Mutations in a minibinder against a TerB family protein

The site on this target, a TerB family tellurite resistance protein from Ignavibacteriota, posed a problem of mixed chemistry. A binder had to cover aromatic and aliphatic side chains, mostly on helices, while accommodating the charged and polar groups among them. All structures and binding effects described here were predicted by computation, and none was measured.

Target sequence: MELTYKDKSEFLRGFLTLIRKDGAICNYERKMALIIGRHFGFAEDFCIEALDTLLENEYISEAPPVFSNREVARYFISETYNILEQIHELSLAELKWLDSVSQANHIDRRNFPFLLQLSENY

Starting binder sequence: QTAEEMMEEIEEKAQDMEEEYDELKAAAAEDDEEFEAEIETFPFKFLMELLRLLFKALRILRRMNTPEADEILDKLFRIVDKVARRISQ

Folding the sequences together gives this model.
Amino acid sequence: MELTYKDKSEFLRGFLTLIRKDGAICNYERKMALIIGRHFGFAEDFCIEALDTLLENEYISEAPPVFSNREVARYFISETYNILEQIHELSLAELKWLDSVSQANHIDRRNFPFLLQLSENY
Amino acid sequence: QTAEEMMEEIEEKAQDMEEEYDELKAAAAEDDEEFEAEIETFPFKFLMELLRLLFKALRILRRMNTPEADEILDKLFRIVDKVARRISQ
Repeated sequence: MELTYKDKSEFLRGFLTLIRKDGAICNYERKMALIIGRHFGFAEDFCIEALDTLLENEYISEAPPVFSNREVARYFISETYNILEQIHELSLAELKWLDSVSQANHIDRRNFPFLLQLSENY
Repeated sequence: QTAEEMMEEIEEKAQDMEEEYDELKAAAAEDDEEFEAEIETFPFKFLMELLRLLFKALRILRRMNTPEADEILDKLFRIVDKVARRISQ
């Protein structure tokens, strides 16, 4: 799985958007975002500013990330779900947003068992 | 699963993946195209797996709500952060 620079940027933006959907970012989620950002080579000050102003900064798009290929997108959806599910039960808003990522990247939501519950409520 | 078991799981996983990464680097240095493709993606997959395990531990250790569990959590975050920095170079 190869990540372009745009893939890394979309991944970080998408991750920040997802952890913000429940209305709060805990200290451990902030630490994880910083670890990911450093791994991708983003400046720490940029990542901290993005985290601090996520709700107030209209320039940080909440649109679903679009990746260079479906493999990267599938990995994003599955791994971010698996990580956050360890912290808390994902909200309907978080699940709907992950579904929007699958749609934006042309992936059938049936690839993700945790999204199937949405079909009963859509 | 006990706090000690979770620490052992994370430490063992980190060690196993560091050894695999070192093997991939050695193979890539010998100009093996198959291993070069694997080494491009390995650090990211490694990091995500460690983060998944770390947050599993976070959920369990926070329920214990003891000073000993808090100290283990701090240590685990330091271990993962150190590994993440090393594989990002």

The 89-residue binder faced the target with its second and third helices. Each trial mutated the parent sequence, meaning the best design up to that point, and was compared with it.

Trial 1 introduced P43A+R52P+R62N. Binder P43 had grazed target H39, while R52 lay against target N82 and R62 against target Y28. Predicted binding was weaker, and the complex could not be modelled reliably. Proline may have disrupted the second helix, although its effect was not isolated.

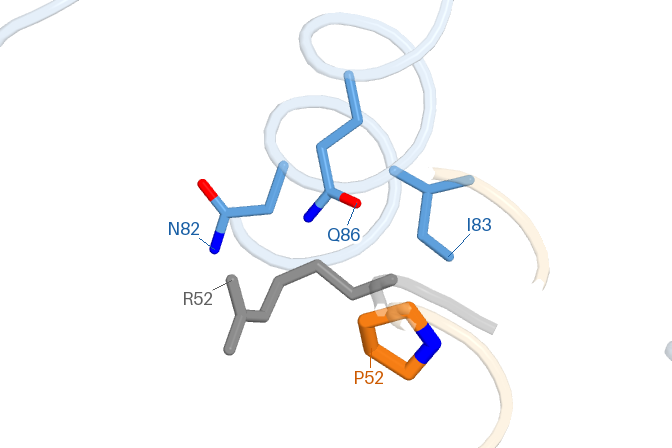
R52P is shown with target N82, I83 and Q86, with the old side chain gray, the new one orange and target residues blue. Throughout, dashed lines are the polar contacts of just the one model drawn; the description keeps to bonds found in a majority of the models.

In trial 2, T41F+R59Q+R85Q replaced residues that sat against target M1, against target Q86 and near the like charge of target R38, respectively. Predicted binding was essentially unchanged. Binder F41 reached target Y75 as well as M1, Q59 brushed target I87, and Q85 rested on target R38. Gains and losses elsewhere may have offset each other.

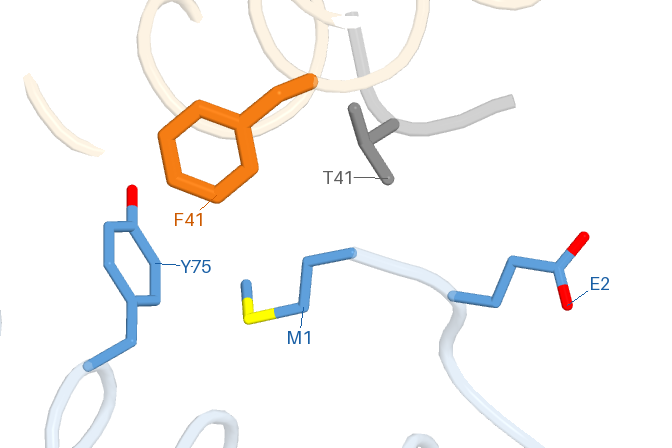
T41F is shown with target M1, E2 and Y75.

Trial 3 tested L51V+F55Y+L58F. Binder L51 had covered target M32 and I36, F55 had met target M32, I83, Q86 and I87, and L58 had touched target Y28. The variant had weaker predicted binding and an uncertain placement. Reshaping these neighboring nonpolar side chains together probably spoiled their fit.

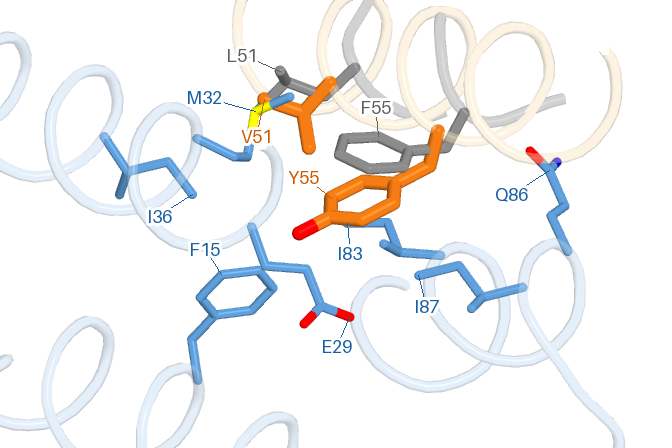
F55Y and L51V are shown with target F15, E29, M32, I36, I83, Q86 and I87.

Trial 4 made K82D, reversing a charge on the third helix at a position with no consistent target contact. Predicted binding was stronger, and K82D entered the parent sequence. Binder D82 also stayed clear of the target, and M48 lost its contact with target I83, so the contacts did not explain the gain.

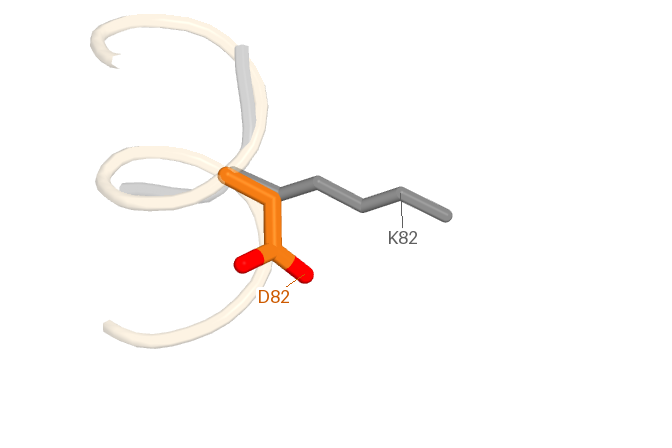
K82D is shown, with no target residue close enough to draw.

Trial 5 applied I87E to the binder's own I87, which had no persistent target contact. Binding was predicted to be weaker, and no dependable binding arrangement emerged. The isoleucine may have supported the binder's fold in a way that a charged glutamate could not.

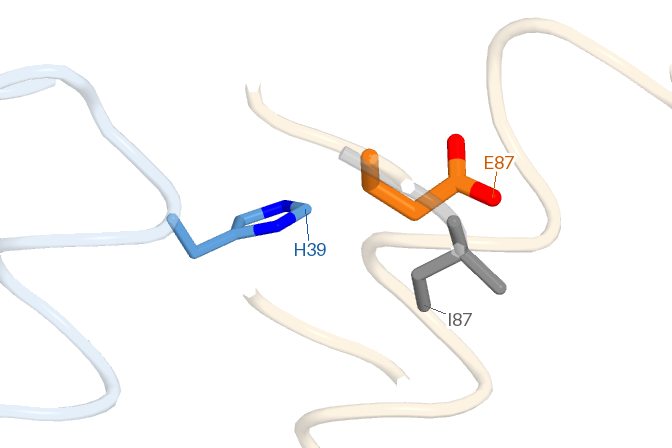
Binder mutation I87E is shown with target H39.

In trial 6, R85L removed a positive charge lying against the similarly charged target R38. Predicted binding stayed about level. Binder L85 only skimmed that arginine, suggesting that any repulsion was minor or that its relief was offset by lost packing.

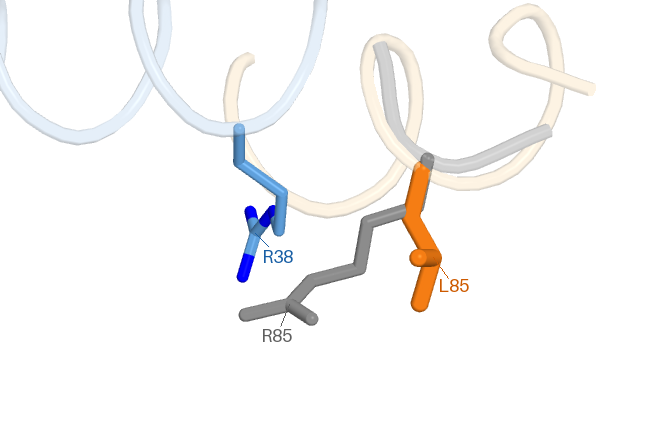
R85L is shown with target R38.

Trial 7 combined L51Q+L58M+R59Y. The two leucines had contacted target M32 and I36, and target Y28, respectively, while binder R59 lightly touched target E85 and Q86. Much weaker binding was predicted, with no reliable placement. A polar amide at 51, facing nonpolar side chains, was a plausible but unisolated cause.

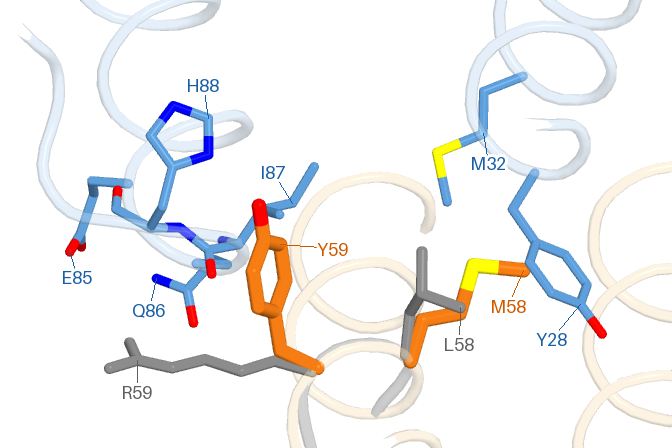
L58M and R59Y are shown with target Y28, M32, E85, Q86, I87 and H88, with the variant superimposed on the earlier design's pose.

Trial 8 made F44Y, adding a hydroxyl to a ring surrounded by target M1, L3, F11, F40 and Y75. Predicted binding was far weaker, and the binder's position became uncertain. This largely nonpolar pocket probably lacked either room or a hydrogen-bond partner for the hydroxyl.

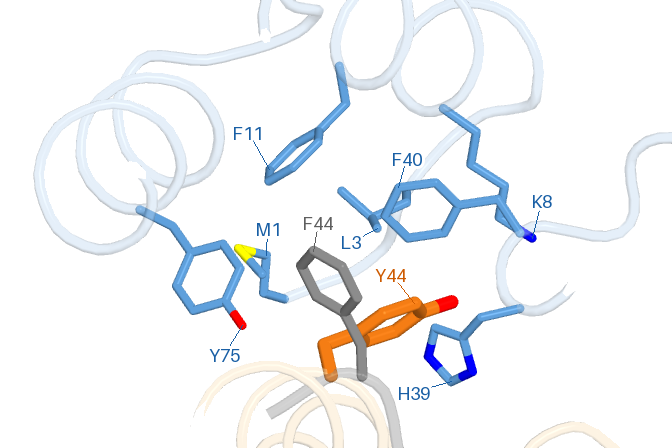
F44Y is shown with target M1, L3, K8, F11, H39, F40 and Y75.

Trial 9 tested F44Y+F77M+S88V. Besides the pocket contacts of binder F44, F77 had rested on target Y28, K31 and M32, and S88 had hydrogen-bonded to target H39. This variant also had far weaker predicted binding and no trustworthy complex. F44Y alone had done as much, so little could be learned about the other mutations.

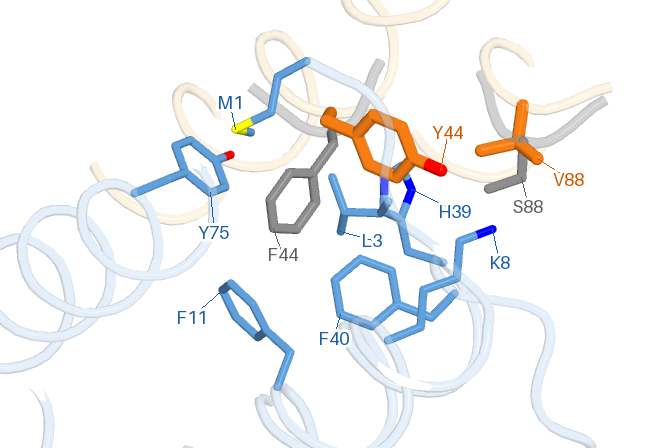
F44Y and S88V are shown with target M1, L3, K8, F11, H39, F40 and Y75.

Trial 10 introduced R52S+K56F+L58M. Binder R52 had lightly touched target N82, I83 and Q86, K56 had grazed target Q86, and L58 lay on target Y28. Predicted binding became much weaker, leaving no clear binding mode. L58M recurred from trial 7, but was never tested alone and could not be assigned the loss.

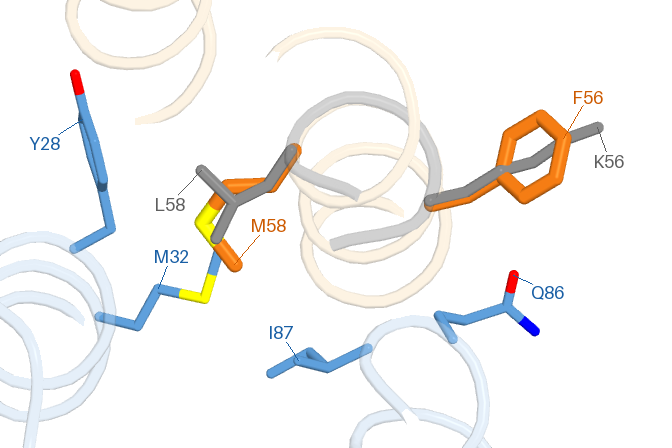
L58M and K56F are shown with target Y28, M32, Q86 and I87, with the variant superimposed on the earlier design's pose.

In trial 11, T41A shortened a side chain resting on target M1. There was no appreciable change in predicted binding. Binder A41 kept only a faint contact with that methionine, while R52 settled against target I83. Together with trial 2, this suggested that position 41 tolerated small and large side chains.

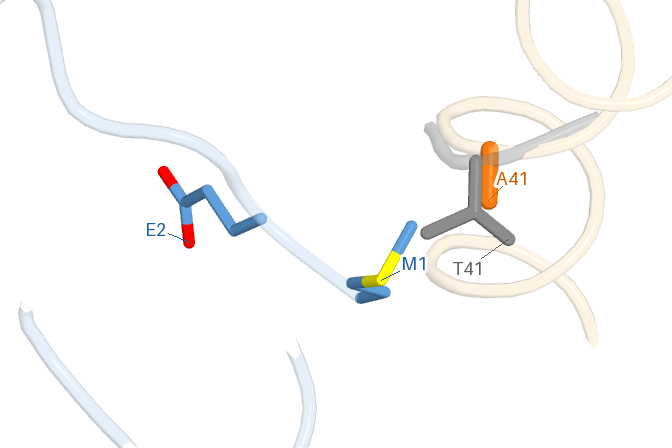
T41A is shown with target M1 and E2.

Trial 12 made E40D+F77Y+R85K. Binder E40 and R85 had lain against the like charges of target E2 and R38, and F77 against target Y28, K31 and M32. Predicted binding was weaker. D40 lost steady contact, K85 stayed on target R38, and Y77 met target K31 and I35 but left Y28 and M32. That shift of the ring may have been costly, though the mutations were not separated.

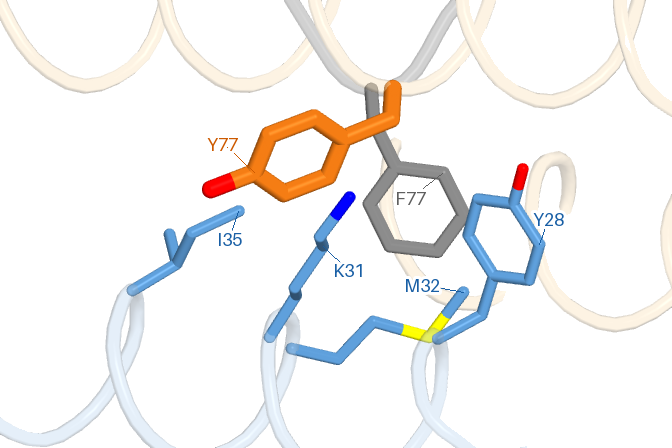
F77Y is shown with target Y28, K31, M32 and I35.

Trial 13 examined F55W+R59N+F77A. Binder F55 had occupied the patch of target M32, I83, Q86 and I87, R59 had skimmed target E85 and Q86, and F77 had covered target Y28, K31 and M32. The prediction was for far weaker binding, without a well-defined complex. Enlarging one interface ring while removing another probably caused both crowding and a gap.

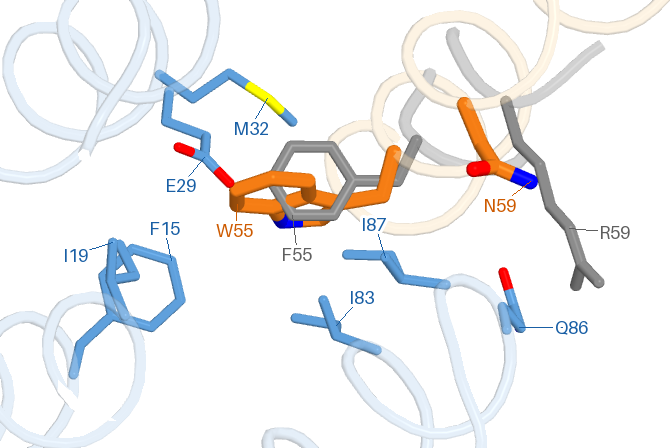
F55W and R59N are shown with target F15, I19, E29, M32, I83, Q86 and I87.

Trial 14 applied R59Q alone to the arginine that lightly touched target E85 and Q86. Weaker binding was predicted. Binder Q59 grazed target I87 instead, and M48 regained target I83. These small shifts offered no clear explanation, and the same mutation had been part of a neutral combination in trial 2.

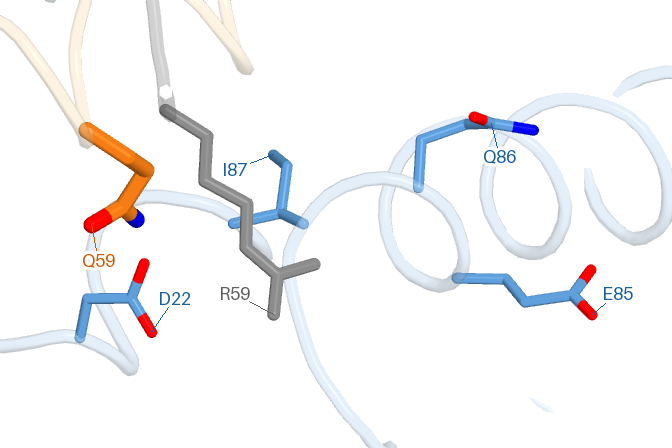
R59Q is shown with target D22, E85, Q86 and I87.

In trial 15, L73I exchanged a third-helix leucine lying against target Y28 for its isomer. Predicted binding was much stronger, and L73I joined K82D in the parent sequence. Binder I73 kept the tyrosine contact, and F55 now reached it too. Binder K45 gained target M1 as F44 lost it, and R52 gained target I83. Branching nearer the backbone may have seated the helices better around target Y28.

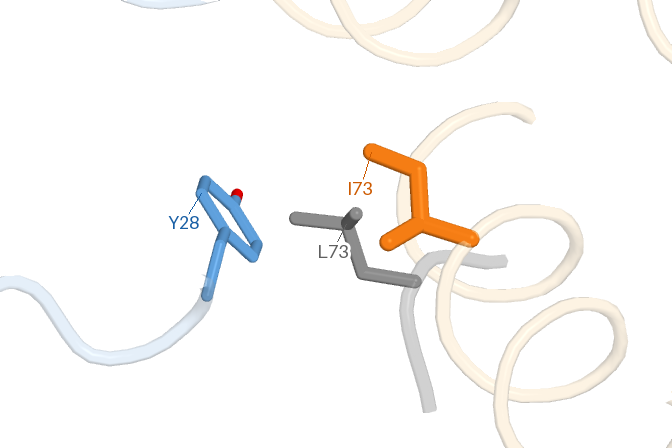
L73I is shown with target Y28.

Trial 16 tested K45I+L54T+L58I. Binder K45 had touched target M1, L54 had no regular target contact, and L58 had met target Y28 and I87. The variant had stronger predicted binding, and all three mutations were carried forward. Binder I45 lay on target Y75, T54 remained out of contact, and I58 kept target Y28 while R62 picked up target I87. Isoleucine against these aromatic rings may have improved the fit, but no mutation could be credited individually.

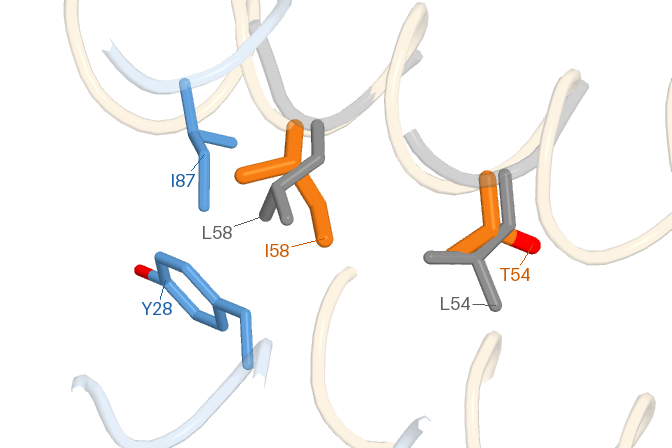
L58I and L54T are shown with target Y28 and I87.

Trial 17 introduced P43H+R52Y+D81Q. Binder P43 had brushed target H39, R52 had leaned on target I83, and D81 had formed a salt bridge with target R38. Predicted binding was far weaker, and the binder adopted a different pose. Y52 sat among target F15, L18, I19, I83 and L84, H43 had no steady contact, and Q81 only grazed target I35. The new nonpolar contacts apparently did not compensate for the disturbed interface and lost salt bridge.

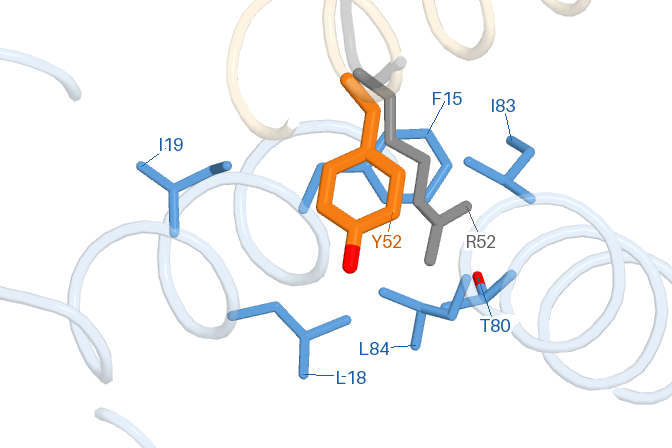
R52Y is shown with target F15, L18, I19, T80, I83 and L84, with the old binder superimposed on the new pose.

In trial 18, P43S replaced the proline at the edge of target H39. Binding was predicted to be weaker. Binder S43 kept that light contact, and E40 traded its proximity to target E2 for a salt bridge with target K8, but I45 lost target Y75 and K56 lost target Q86. Proline may have set a useful local backbone shape, consistent with the weaker predictions for every variant that replaced it.

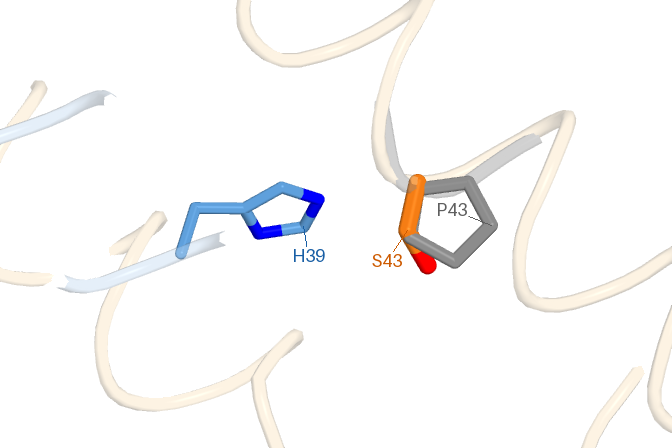
P43S is shown with target H39.

Trial 19 made R59G, removing a side chain that rested on and hydrogen-bonded to target Q86. Predicted binding was about the same. Binder G59 faintly touched target Q86 and I87, and I58 gained target I87, perhaps compensating. The arginine thus appeared dispensable here, although glutamine had been unfavorable in an earlier parent sequence.

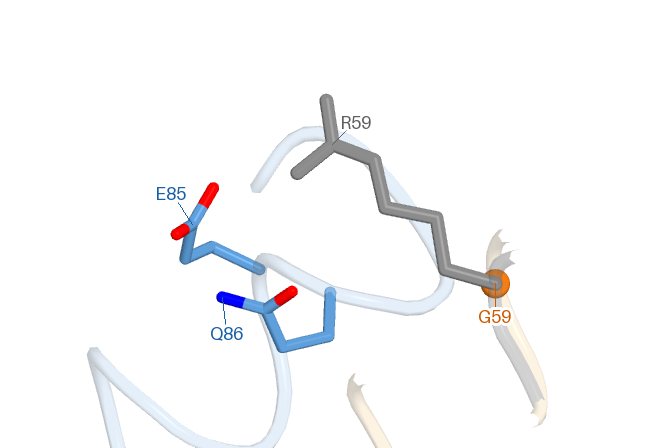
R59G is shown with target E85 and Q86.

The best design overall came from trial 16 and carried K45I+L54T+L58I+L73I+K82D. Its interface was modelled with confidence, and its predicted binding was much stronger than that of the starting binder.

Final binder sequence: QTAEEMMEEIEEKAQDMEEEYDELKAAAAEDDEEFEAEIETFPFIFLMELLRLTFKAIRILRRMNTPEADEIIDKLFRIVDDVARRISQ

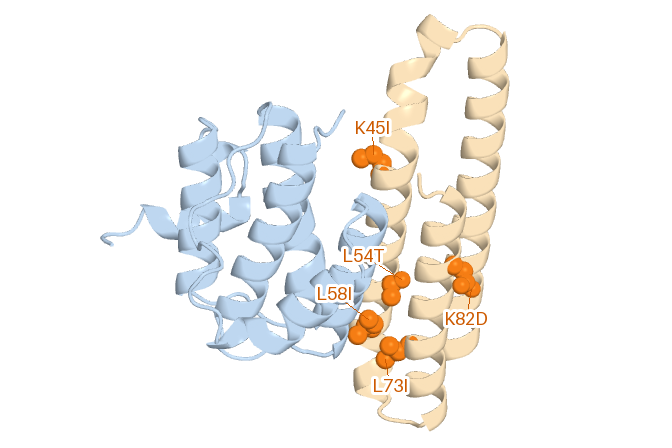
The final complex is shown with the target pale blue, the binder pale orange and side chains that differ from the start as orange spheres.

The predictions favored a closely fitted nonpolar face on the binder's second helix. Binder F44 filled the pocket around target L3, F11, F40 and Y75, with I45 and M48 also meeting Y75. Binder L47 and L51 covered target I35, H39, M32 and I36, and F55 spanned target Y28, M32, I83, Q86 and I87. Around target Y28, the favored set also included I58, I73 and F77, with isoleucine at 73 giving the clearest single gain.

Polar contacts bordered this face in the final model. Binder D74 and D81 paired with target K31 and R38, while R59 and R62 hydrogen-bonded to target Q86 and the backbone of target I87. The predictions also favored proline at 43, aspartate at 82 and isoleucine at 87, despite their limited contact. Positions 41 and 85 were permissive, and 59 accepted glycine.

The clearest changes to avoid, according to the predictions, were a hydroxyl on the ring at 44, glutamate at 87, serine at 43 and glutamine at 59 on its own. Combinations that altered L51, R52, F55 or F77 were also disfavored, although the individual roles of these binder residues remained unresolved.